Substitutions in a minibinder against a Thalassospira tail protein

The target is a tail protein from Thalassospira, possibly a single domain of it.

Target sequence: MALKSPLPYGTDKTLDKITVRRPLSGDLRGVKLTQLAELDTNVLFILLPRITMPAINESHVQQLDARDALAIMQEISVNFFTE

The site includes two helical stretches of the target, L33 to E38 and Q74 to F81, and the loop residues R22 and E83. The binder has 85 residues and meets this surface with an N-terminal loop and two helices.

Starting design: NEESEAENISEEELEELIPIMRRKLKKNEALIEELEAAIEAEEEGEEGEENEEIYEDVLSMYHANSRILRSLQRRLERKRRRRRQ

Co-folded model of the target and the binder:
């Protein structure tokens, strides 16, 4: 998934894209399904460190552009809820 | 079985999620109608270009939410069918 706003990563890198895998049951610890369906941004802080490639931390999540955060949440929700 | 985790959504959870998705779709539809009207009225201005970009984003959301709702409905129907059998 391409980011509209590149994300600082490490000392000299920026991320132009992030891969998000489908969550497993362990990844959803602390996440209510209604929060995921409603695209509650608190879920990003719990899920993204668990399911992104490359892995991003809470500080990176705080720096995400709002449109990128929404697009990522939408992708996660679609991947989880659809067959 | 990788899909089993999503299939473990309980019937009760599905009944809670479906109204949420229906409300989101209704909001998407209302916004789409507003944007279409605004784009038609603003086609000659710079504001029309911004509305077109937002419109494409809302259309994408609408289609994604429709897929989710359809999937949740199918899962609920399957669980109700299995319980009756």
């Amino acid at each position: 998934m391409a980011l509209k706003s590149p994300l600082p990563y490490g000392t000299d890198k920026t991320l132009d894209k992030i891969t998000v895998r489908r969550p497993l049951s362990g990844d959803l610890r602390g996440v209510k399904l209604t929060q995921l369906a409603e695209l509650d941004t608190n879920v990003l802080f719990i899920l993204l460190p668990r399911i992104t490639m490359p892995a991003i931390n809470e500080s990176h999540v705080q720096q995400l552009d709002a449109r990128d955060a929404l697009a990522i949440m939408q992708e996660i929700s679609v991947n989880f809820f659809t067959e | 079985n990788e899909e089993s985790e999503a299939e473990n959504i309980s019937e009760e959870e599905l009944e809670e999620l479906i109204p949420i998705m229906r409300r989101k779709l209704k909001k998407n539809e209302a916004l789409i109608e507003e944007l279409e009207a605004a784009i038609e009225a603003e086609e000659e201005g710079e504001e029309g270009e911004e509305n077109e970009e937002i419109y494409e984003d809302v259309l994408s959301m609408y289609h994604a939410n429709s897929r989710i709702l359809r999937s949740l409905q199918r899962r609920l129907e399957r669980k109700r069918r299995r319980r009756r059998q």

All structures and outcomes here are computed predictions, and none was measured in a laboratory. Each trial alters the reference, meaning the best design so far, and is compared with it. Substitutions are always in the binder, and they carry forward only when the variant becomes the reference.

Trial 1. K to F at position 24 sharply decreases predicted affinity. In the first helix, K24 hydrogen-bonds to the backbone of target A37. The variant cannot be placed reliably, but phenylalanine has no side-chain donor, so loss of that bond is a plausible cause.

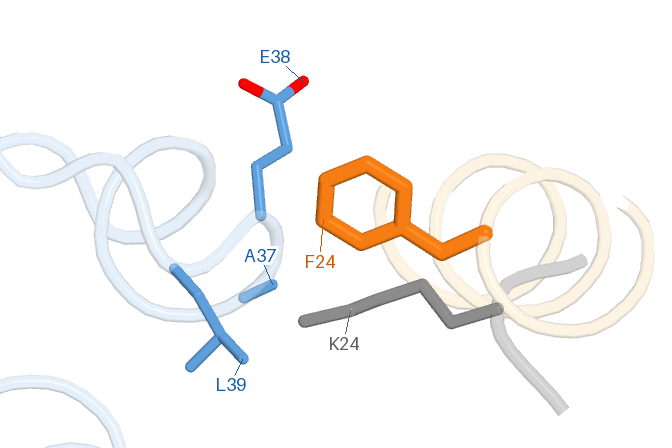
K to F at position 24 near target A37, E38 and L39, with the old side chain gray, the new one orange and target residues blue. Only one of the repeated predictions is pictured each time, with dashes for its possible hydrogen bonds; a bond that most other predictions lack is treated as absent in the text.

Trial 2. With L to D at position 72, predicted affinity decreases greatly. L72, in the second helix, only grazes target F81, and the variant has no dependable binding geometry. A charged carboxylate may be poorly tolerated beside that aromatic ring.

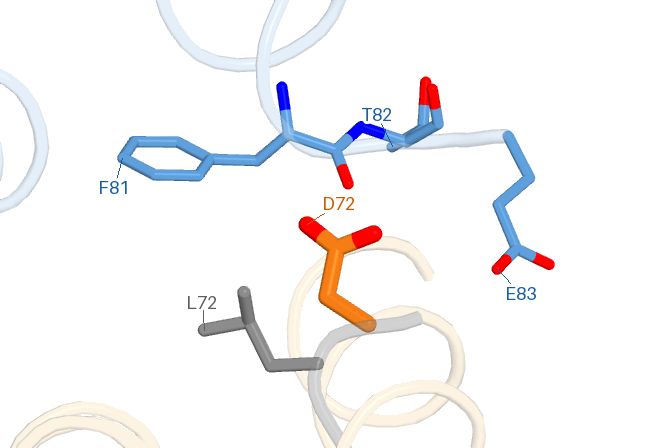
L to D at position 72, overlaid on the earlier pose, with target F81, T82 and E83.

Trial 3. E to P at position 5 and R to I at position 75 together increase predicted affinity. Loop position 5 moves from target L24 and S25 to rest against target R22 and F80, while binder A6 gains contact with target F81. I75 still touches target E83, giving up the arginine's salt bridge and its hydrogen bond to the target F81 backbone, but also its unfavorable proximity to target R22. Better loop seating or reduced repulsion could explain the gain, although binder E7 now lies near the like-charged target E83. This variant becomes the reference.

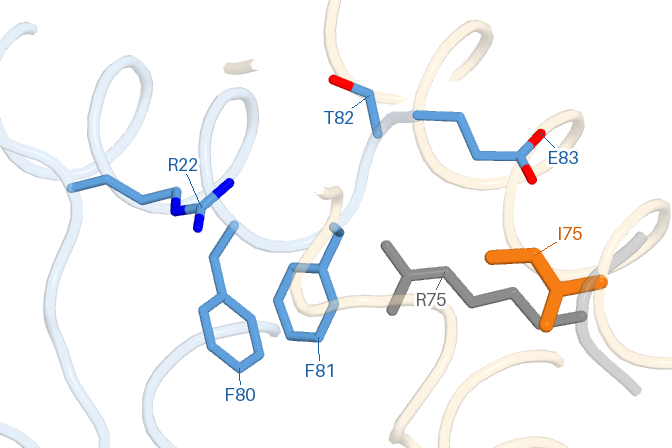
R to I at position 75, with target R22 and F80 to E83.

Trial 4. S to Q at position 4 with S to L at position 60 decreases predicted affinity. S4 hydrogen-bonds to the backbone of target T82, whereas the longer Q4 bonds to target R22 and touches target E83. Position 60 stays marginal to target Q74. Binder S71 and I75 both lose contact with target E83, which may outweigh the new interactions.

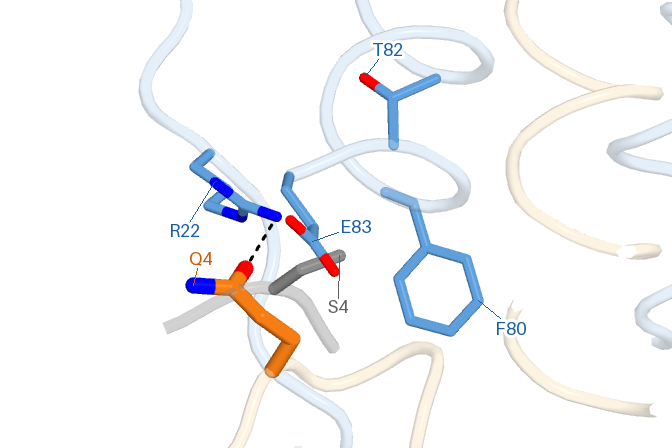
S to Q at position 4, with target R22, F80, T82 and E83.

Trial 5. I to L at position 20 and R to H at position 67 bring a large decrease in predicted affinity. L20 lies against target T34 and E38 as isoleucine does, and H67 settles against target T82. Despite further gains near target A37 and E38, binder E16 leaves target T34, and binder S71 and R74 lose their bonds to target E83. Neither substitution can be singled out as the cause.

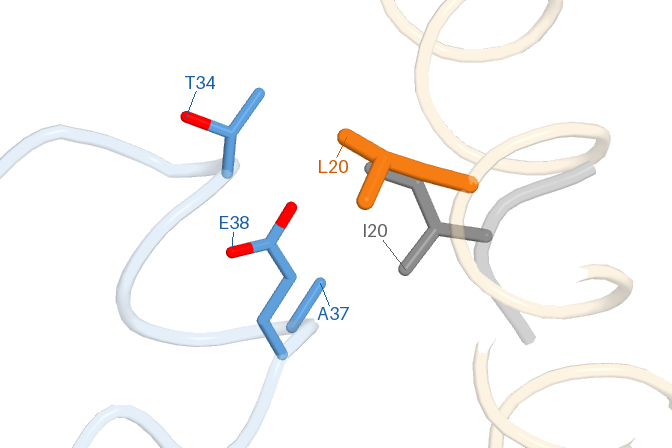
I to L at position 20, with target T34, A37 and E38.

Trial 6. After I to W at position 20, predicted affinity decreases steeply. No reliable complex emerges. The indole ring is probably too bulky for the space that isoleucine fills against target T34 and E38.

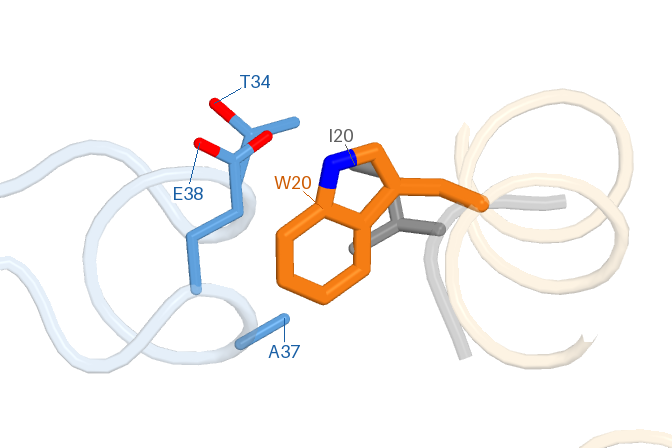
I to W at position 20, overlaid on the earlier pose, with target T34, A37 and E38.

Trial 7. D to E at position 57 with S to L at position 71 greatly decreases predicted affinity, leaving the binder's placement uncertain. In the reference, D57 forms a salt bridge with target R67, and S71 hydrogen-bonds to the backbone of target F81 and E83. Glutamate preserves the charge while leucine removes the hydroxyl, making position 71 the likelier, though unproven, cause.

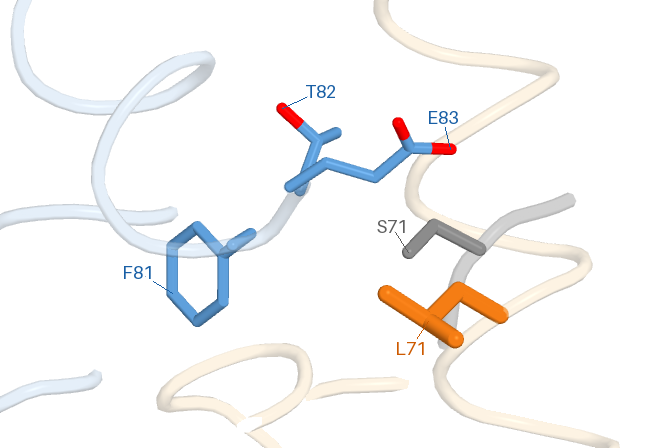
S to L at position 71, with target F81, T82 and E83.

Trial 8. For M to T at position 21 with R to A at position 84, predicted affinity decreases. Position 21 only brushes target A37 in either form, and position 84 makes no lasting contact, so local contacts explain little. The effect may be indirect: binder K24 switches its backbone partner from target A37 to E38, and binder S71 and I75 disengage from target E83.

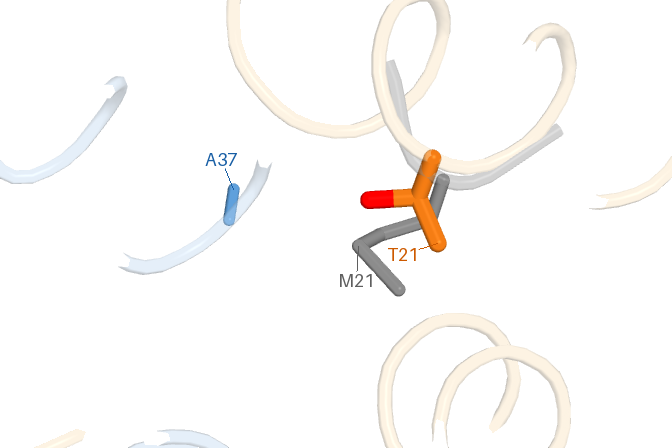
M to T at position 21, with target A37.

Trial 9. E to A at position 16 causes a large decrease in predicted affinity. E16 leans on target T34, which alanine no longer reaches. The second helix also suffers, as binder A64 leaves target Q74 and binder S71 and R74 lose their bonds to target E83. The longer side chain may help hold the whole binder in register.

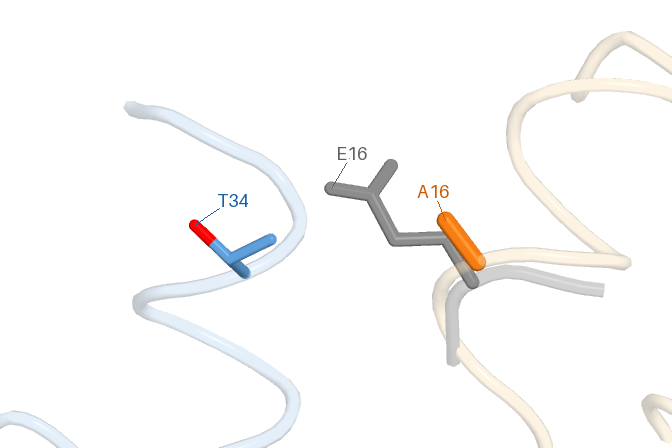
E to A at position 16, with target T34.

Trial 10. With I to T at position 20, predicted affinity decreases sharply. Threonine keeps contact with target E38 but not T34. Binder E16 also loses target T34 and binder L17 loses target L33, while new contacts form with target A37 and L39. A smaller, more polar side chain apparently cannot maintain the first helix's fit.

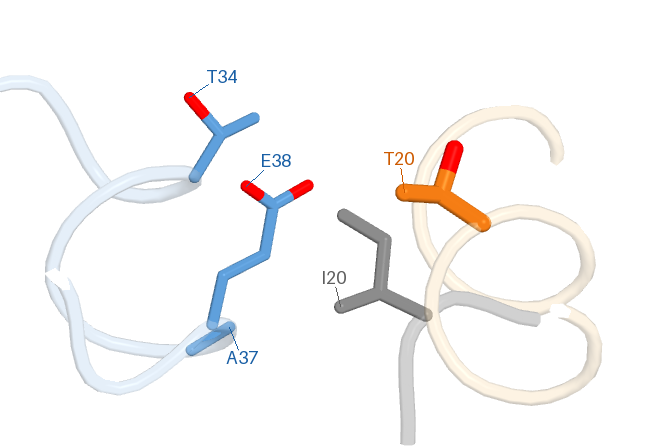
I to T at position 20, with target T34, A37 and E38.

Trial 11. P to D at position 5 and R to S at position 23 greatly decrease predicted affinity. D5 retains target F80 but loses target R22, and S23 forfeits the arginine's salt bridge with target E38. Binder I20 also separates from target E38, and binder S71 from target E83. Either the more flexible, acidic loop or the change in the first helix could be responsible.

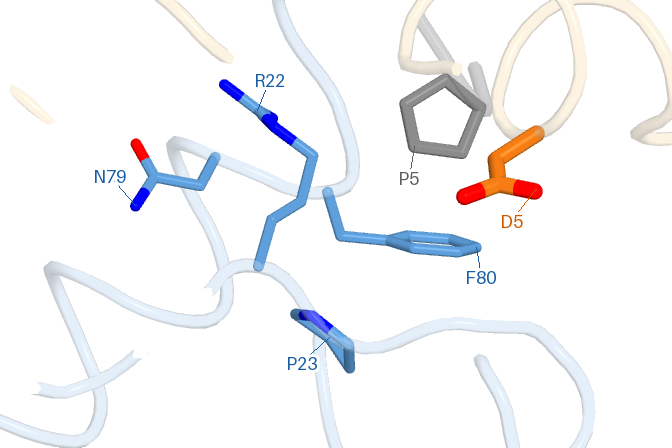
P to D at position 5, with target R22, P23, N79 and F80.

Trial 12. R to N at position 23 leaves predicted affinity about the same, and the reference stands. The salt bridge with target E38 disappears, so it seems dispensable. This points toward position 5 as the problem in trial 11, although serine and asparagine need not behave alike.

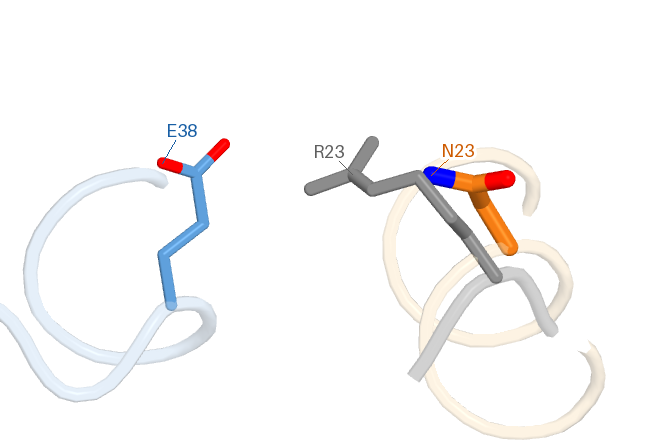
R to N at position 23, with target E38.

Trial 13. When E to S at position 16 accompanies I to H at position 75, predicted affinity decreases greatly. The replaced residues touch target T34 and E83 respectively, and the variant has no trustworthy pose. Shortening position 16 could suffice, as in trial 9, so the histidine's effect is unresolved.

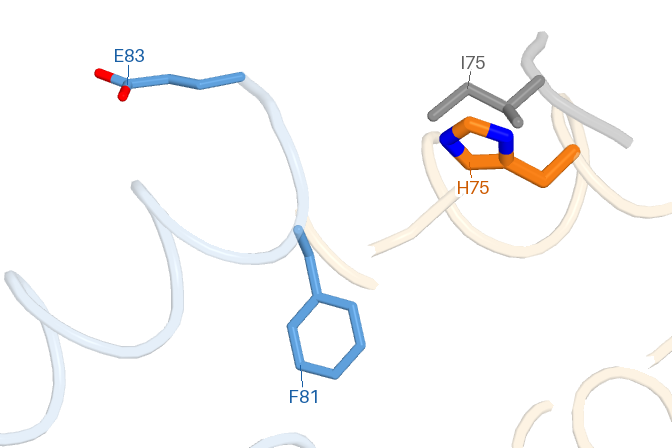
I to H at position 75, with target F81 and E83.

Trial 14. I to R at position 75 with R to A at position 78 produces a large decrease in predicted affinity. R75 regains its hydrogen bond to the target F81 backbone but forms no salt bridge with target E83, and A78 loses the one R78 makes. The loop also slips: binder P5 leaves target R22, and binder A6 moves from target F81 to F80. Both the lost charge pair and the displaced loop may contribute.

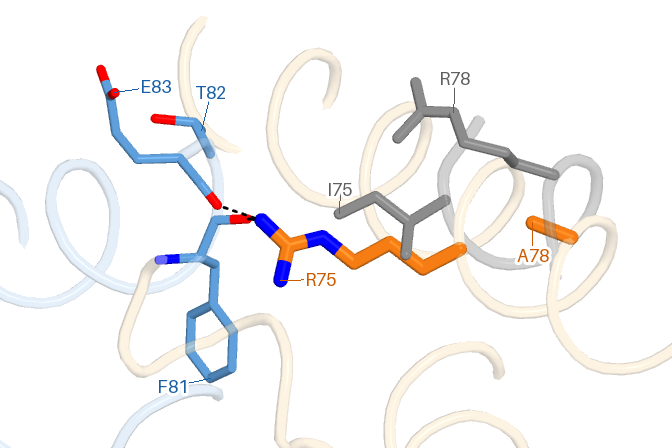
I to R at position 75 and R to A at position 78, with target F81, T82 and E83.

Trial 15. With A to E at position 64 and L to Q at position 72, predicted affinity is essentially unchanged, and neither is kept. Position 64 still meets target Q74. Q72 stays against target F81 and adds hydrogen bonds to the backbone of target V78, F80 and F81. However, the pose shifts, binder P5 trades target R22 for L24 and S25, and binder I9 leaves target L33, perhaps cancelling the gain. Read alongside trial 2, this suggests that position 72 tolerates a neutral amide better than a short acid.

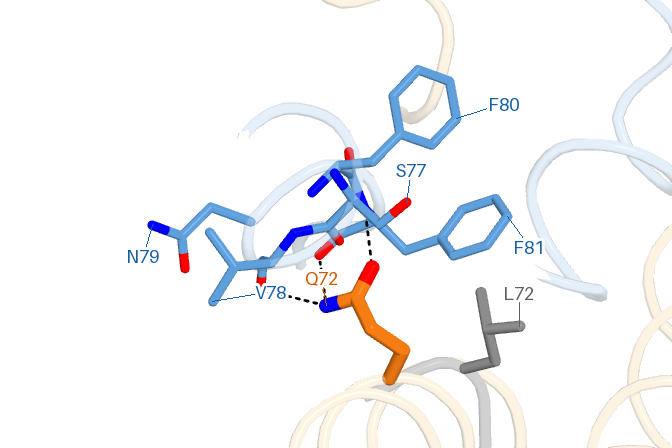
L to Q at position 72, with the earlier binder overlaid on the new pose and target S77 to F81.

Trial 16. L to N at position 17 with S to A at position 60 sharply decreases predicted affinity, and no reliable binding mode remains. L17 sits among target L33, T34 and F81, whereas S60 only skims target Q74. A polar amide in that largely hydrophobic patch is the more probable cause.

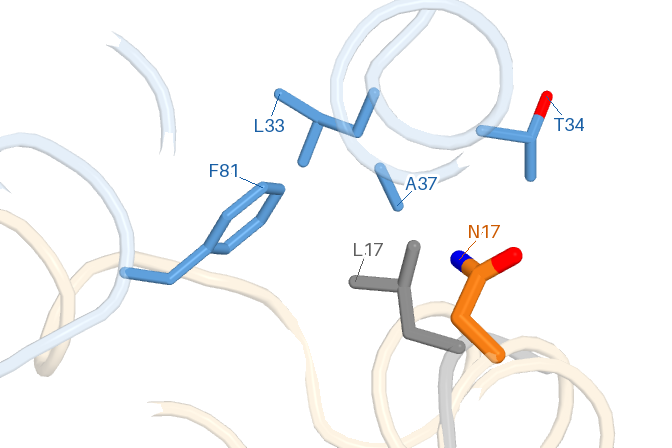
L to N at position 17, overlaid on the earlier pose, with target L33, T34, A37 and F81.

Trial 17. E to Q at position 7 increases predicted affinity. In the loop, E7 puts a negative charge near target E83, while the similarly sized but neutral Q7 makes only faint contact with it. The benefit most likely comes from removing repulsion. This variant becomes the reference.

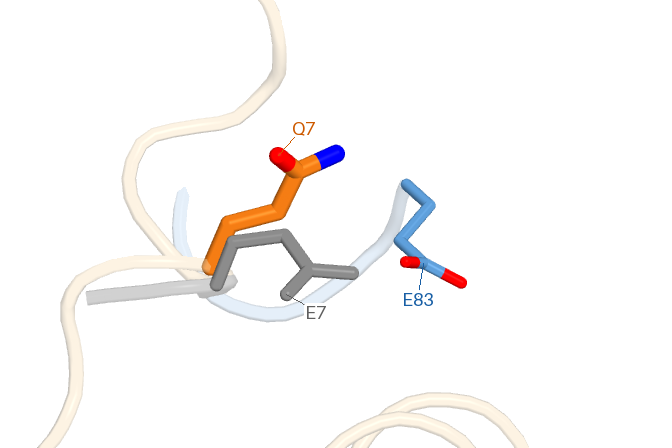
E to Q at position 7, with target E83.

Trial 18. After L to F at position 17, predicted affinity decreases greatly. The variant cannot be positioned with confidence. Phenylalanine is hydrophobic, but its rigid ring probably does not fit where leucine nestles among target L33, T34 and F81.

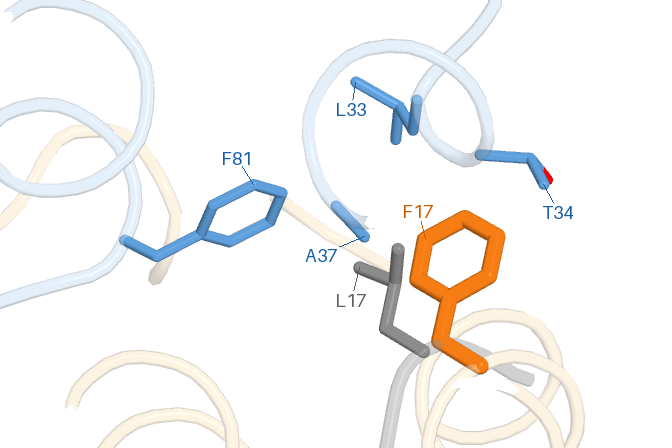
L to F at position 17, overlaid on the earlier pose, with target L33, T34, A37 and F81.

Trial 19. P to F at position 5 and A to Q at position 6 cause a large decrease in predicted affinity, with no dependable pose. In the reference, P5 rests against target R22 and F80, while A6 touches target F81 and forms a backbone-to-backbone hydrogen bond with target F80. Larger side chains may prevent this close approach, though their separate effects are unknown.

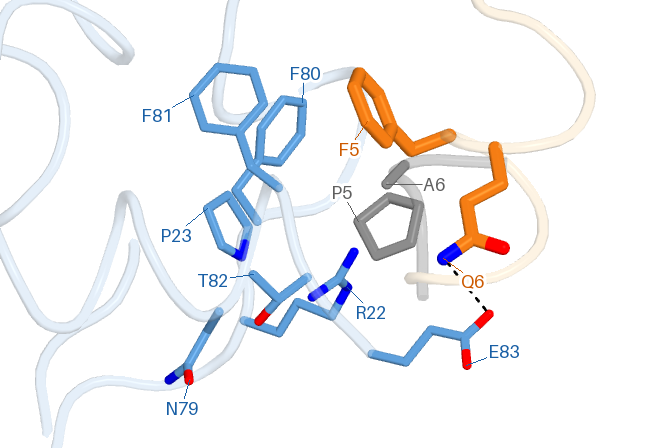
P to F at position 5 and A to Q at position 6, with target R22, P23 and N79 to E83.

The best design is that of trial 17, which carries E to P at position 5, E to Q at position 7 and R to I at position 75. Its predicted affinity is far higher than that of the starting design, and its interface is modelled with confidence.

Final design: NEESPAQNISEEELEELIPIMRRKLKKNEALIEELEAAIEAEEEGEEGEENEEIYEDVLSMYHANSRILRSLQRILERKRRRRRQ

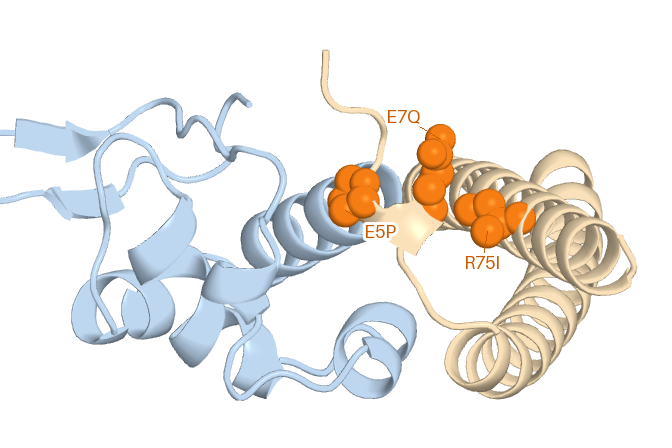
The final complex, with the target pale blue, the binder pale orange and side chains that differ from the start as orange spheres.

The predictions favor a binder that covers the patch around target L33, T34, F80 and F81 with closely fitted aliphatic side chains. Binder L17 and I20 appear particularly sensitive to size and polarity, and binder E16 fares much better than alanine beside target T34. Binder I9, I68 and L72 complete this surface, although the first two are untested. In the loop, compact P5 and A6 are favored against target R22, F80 and F81.

Around this patch, the preferred designs keep hydrogen-bonding side chains facing the target backbone: binder K24 at target A37, binder S4 at target T82, and binder S71 at target F81 and E83. Target E83 pairs with binder R74 and R78 and is best flanked by neutral residues at binder positions 7 and 75, though evidence for positions 4, 71, 75 and 78 comes only from paired substitutions. The salt bridge from binder position 23 appears optional. The predictions disfavor aromatic bulk at binder positions 17, 20 and 24, small polar residues at 17 and 20, aspartate at 72, and negative charge near target E83.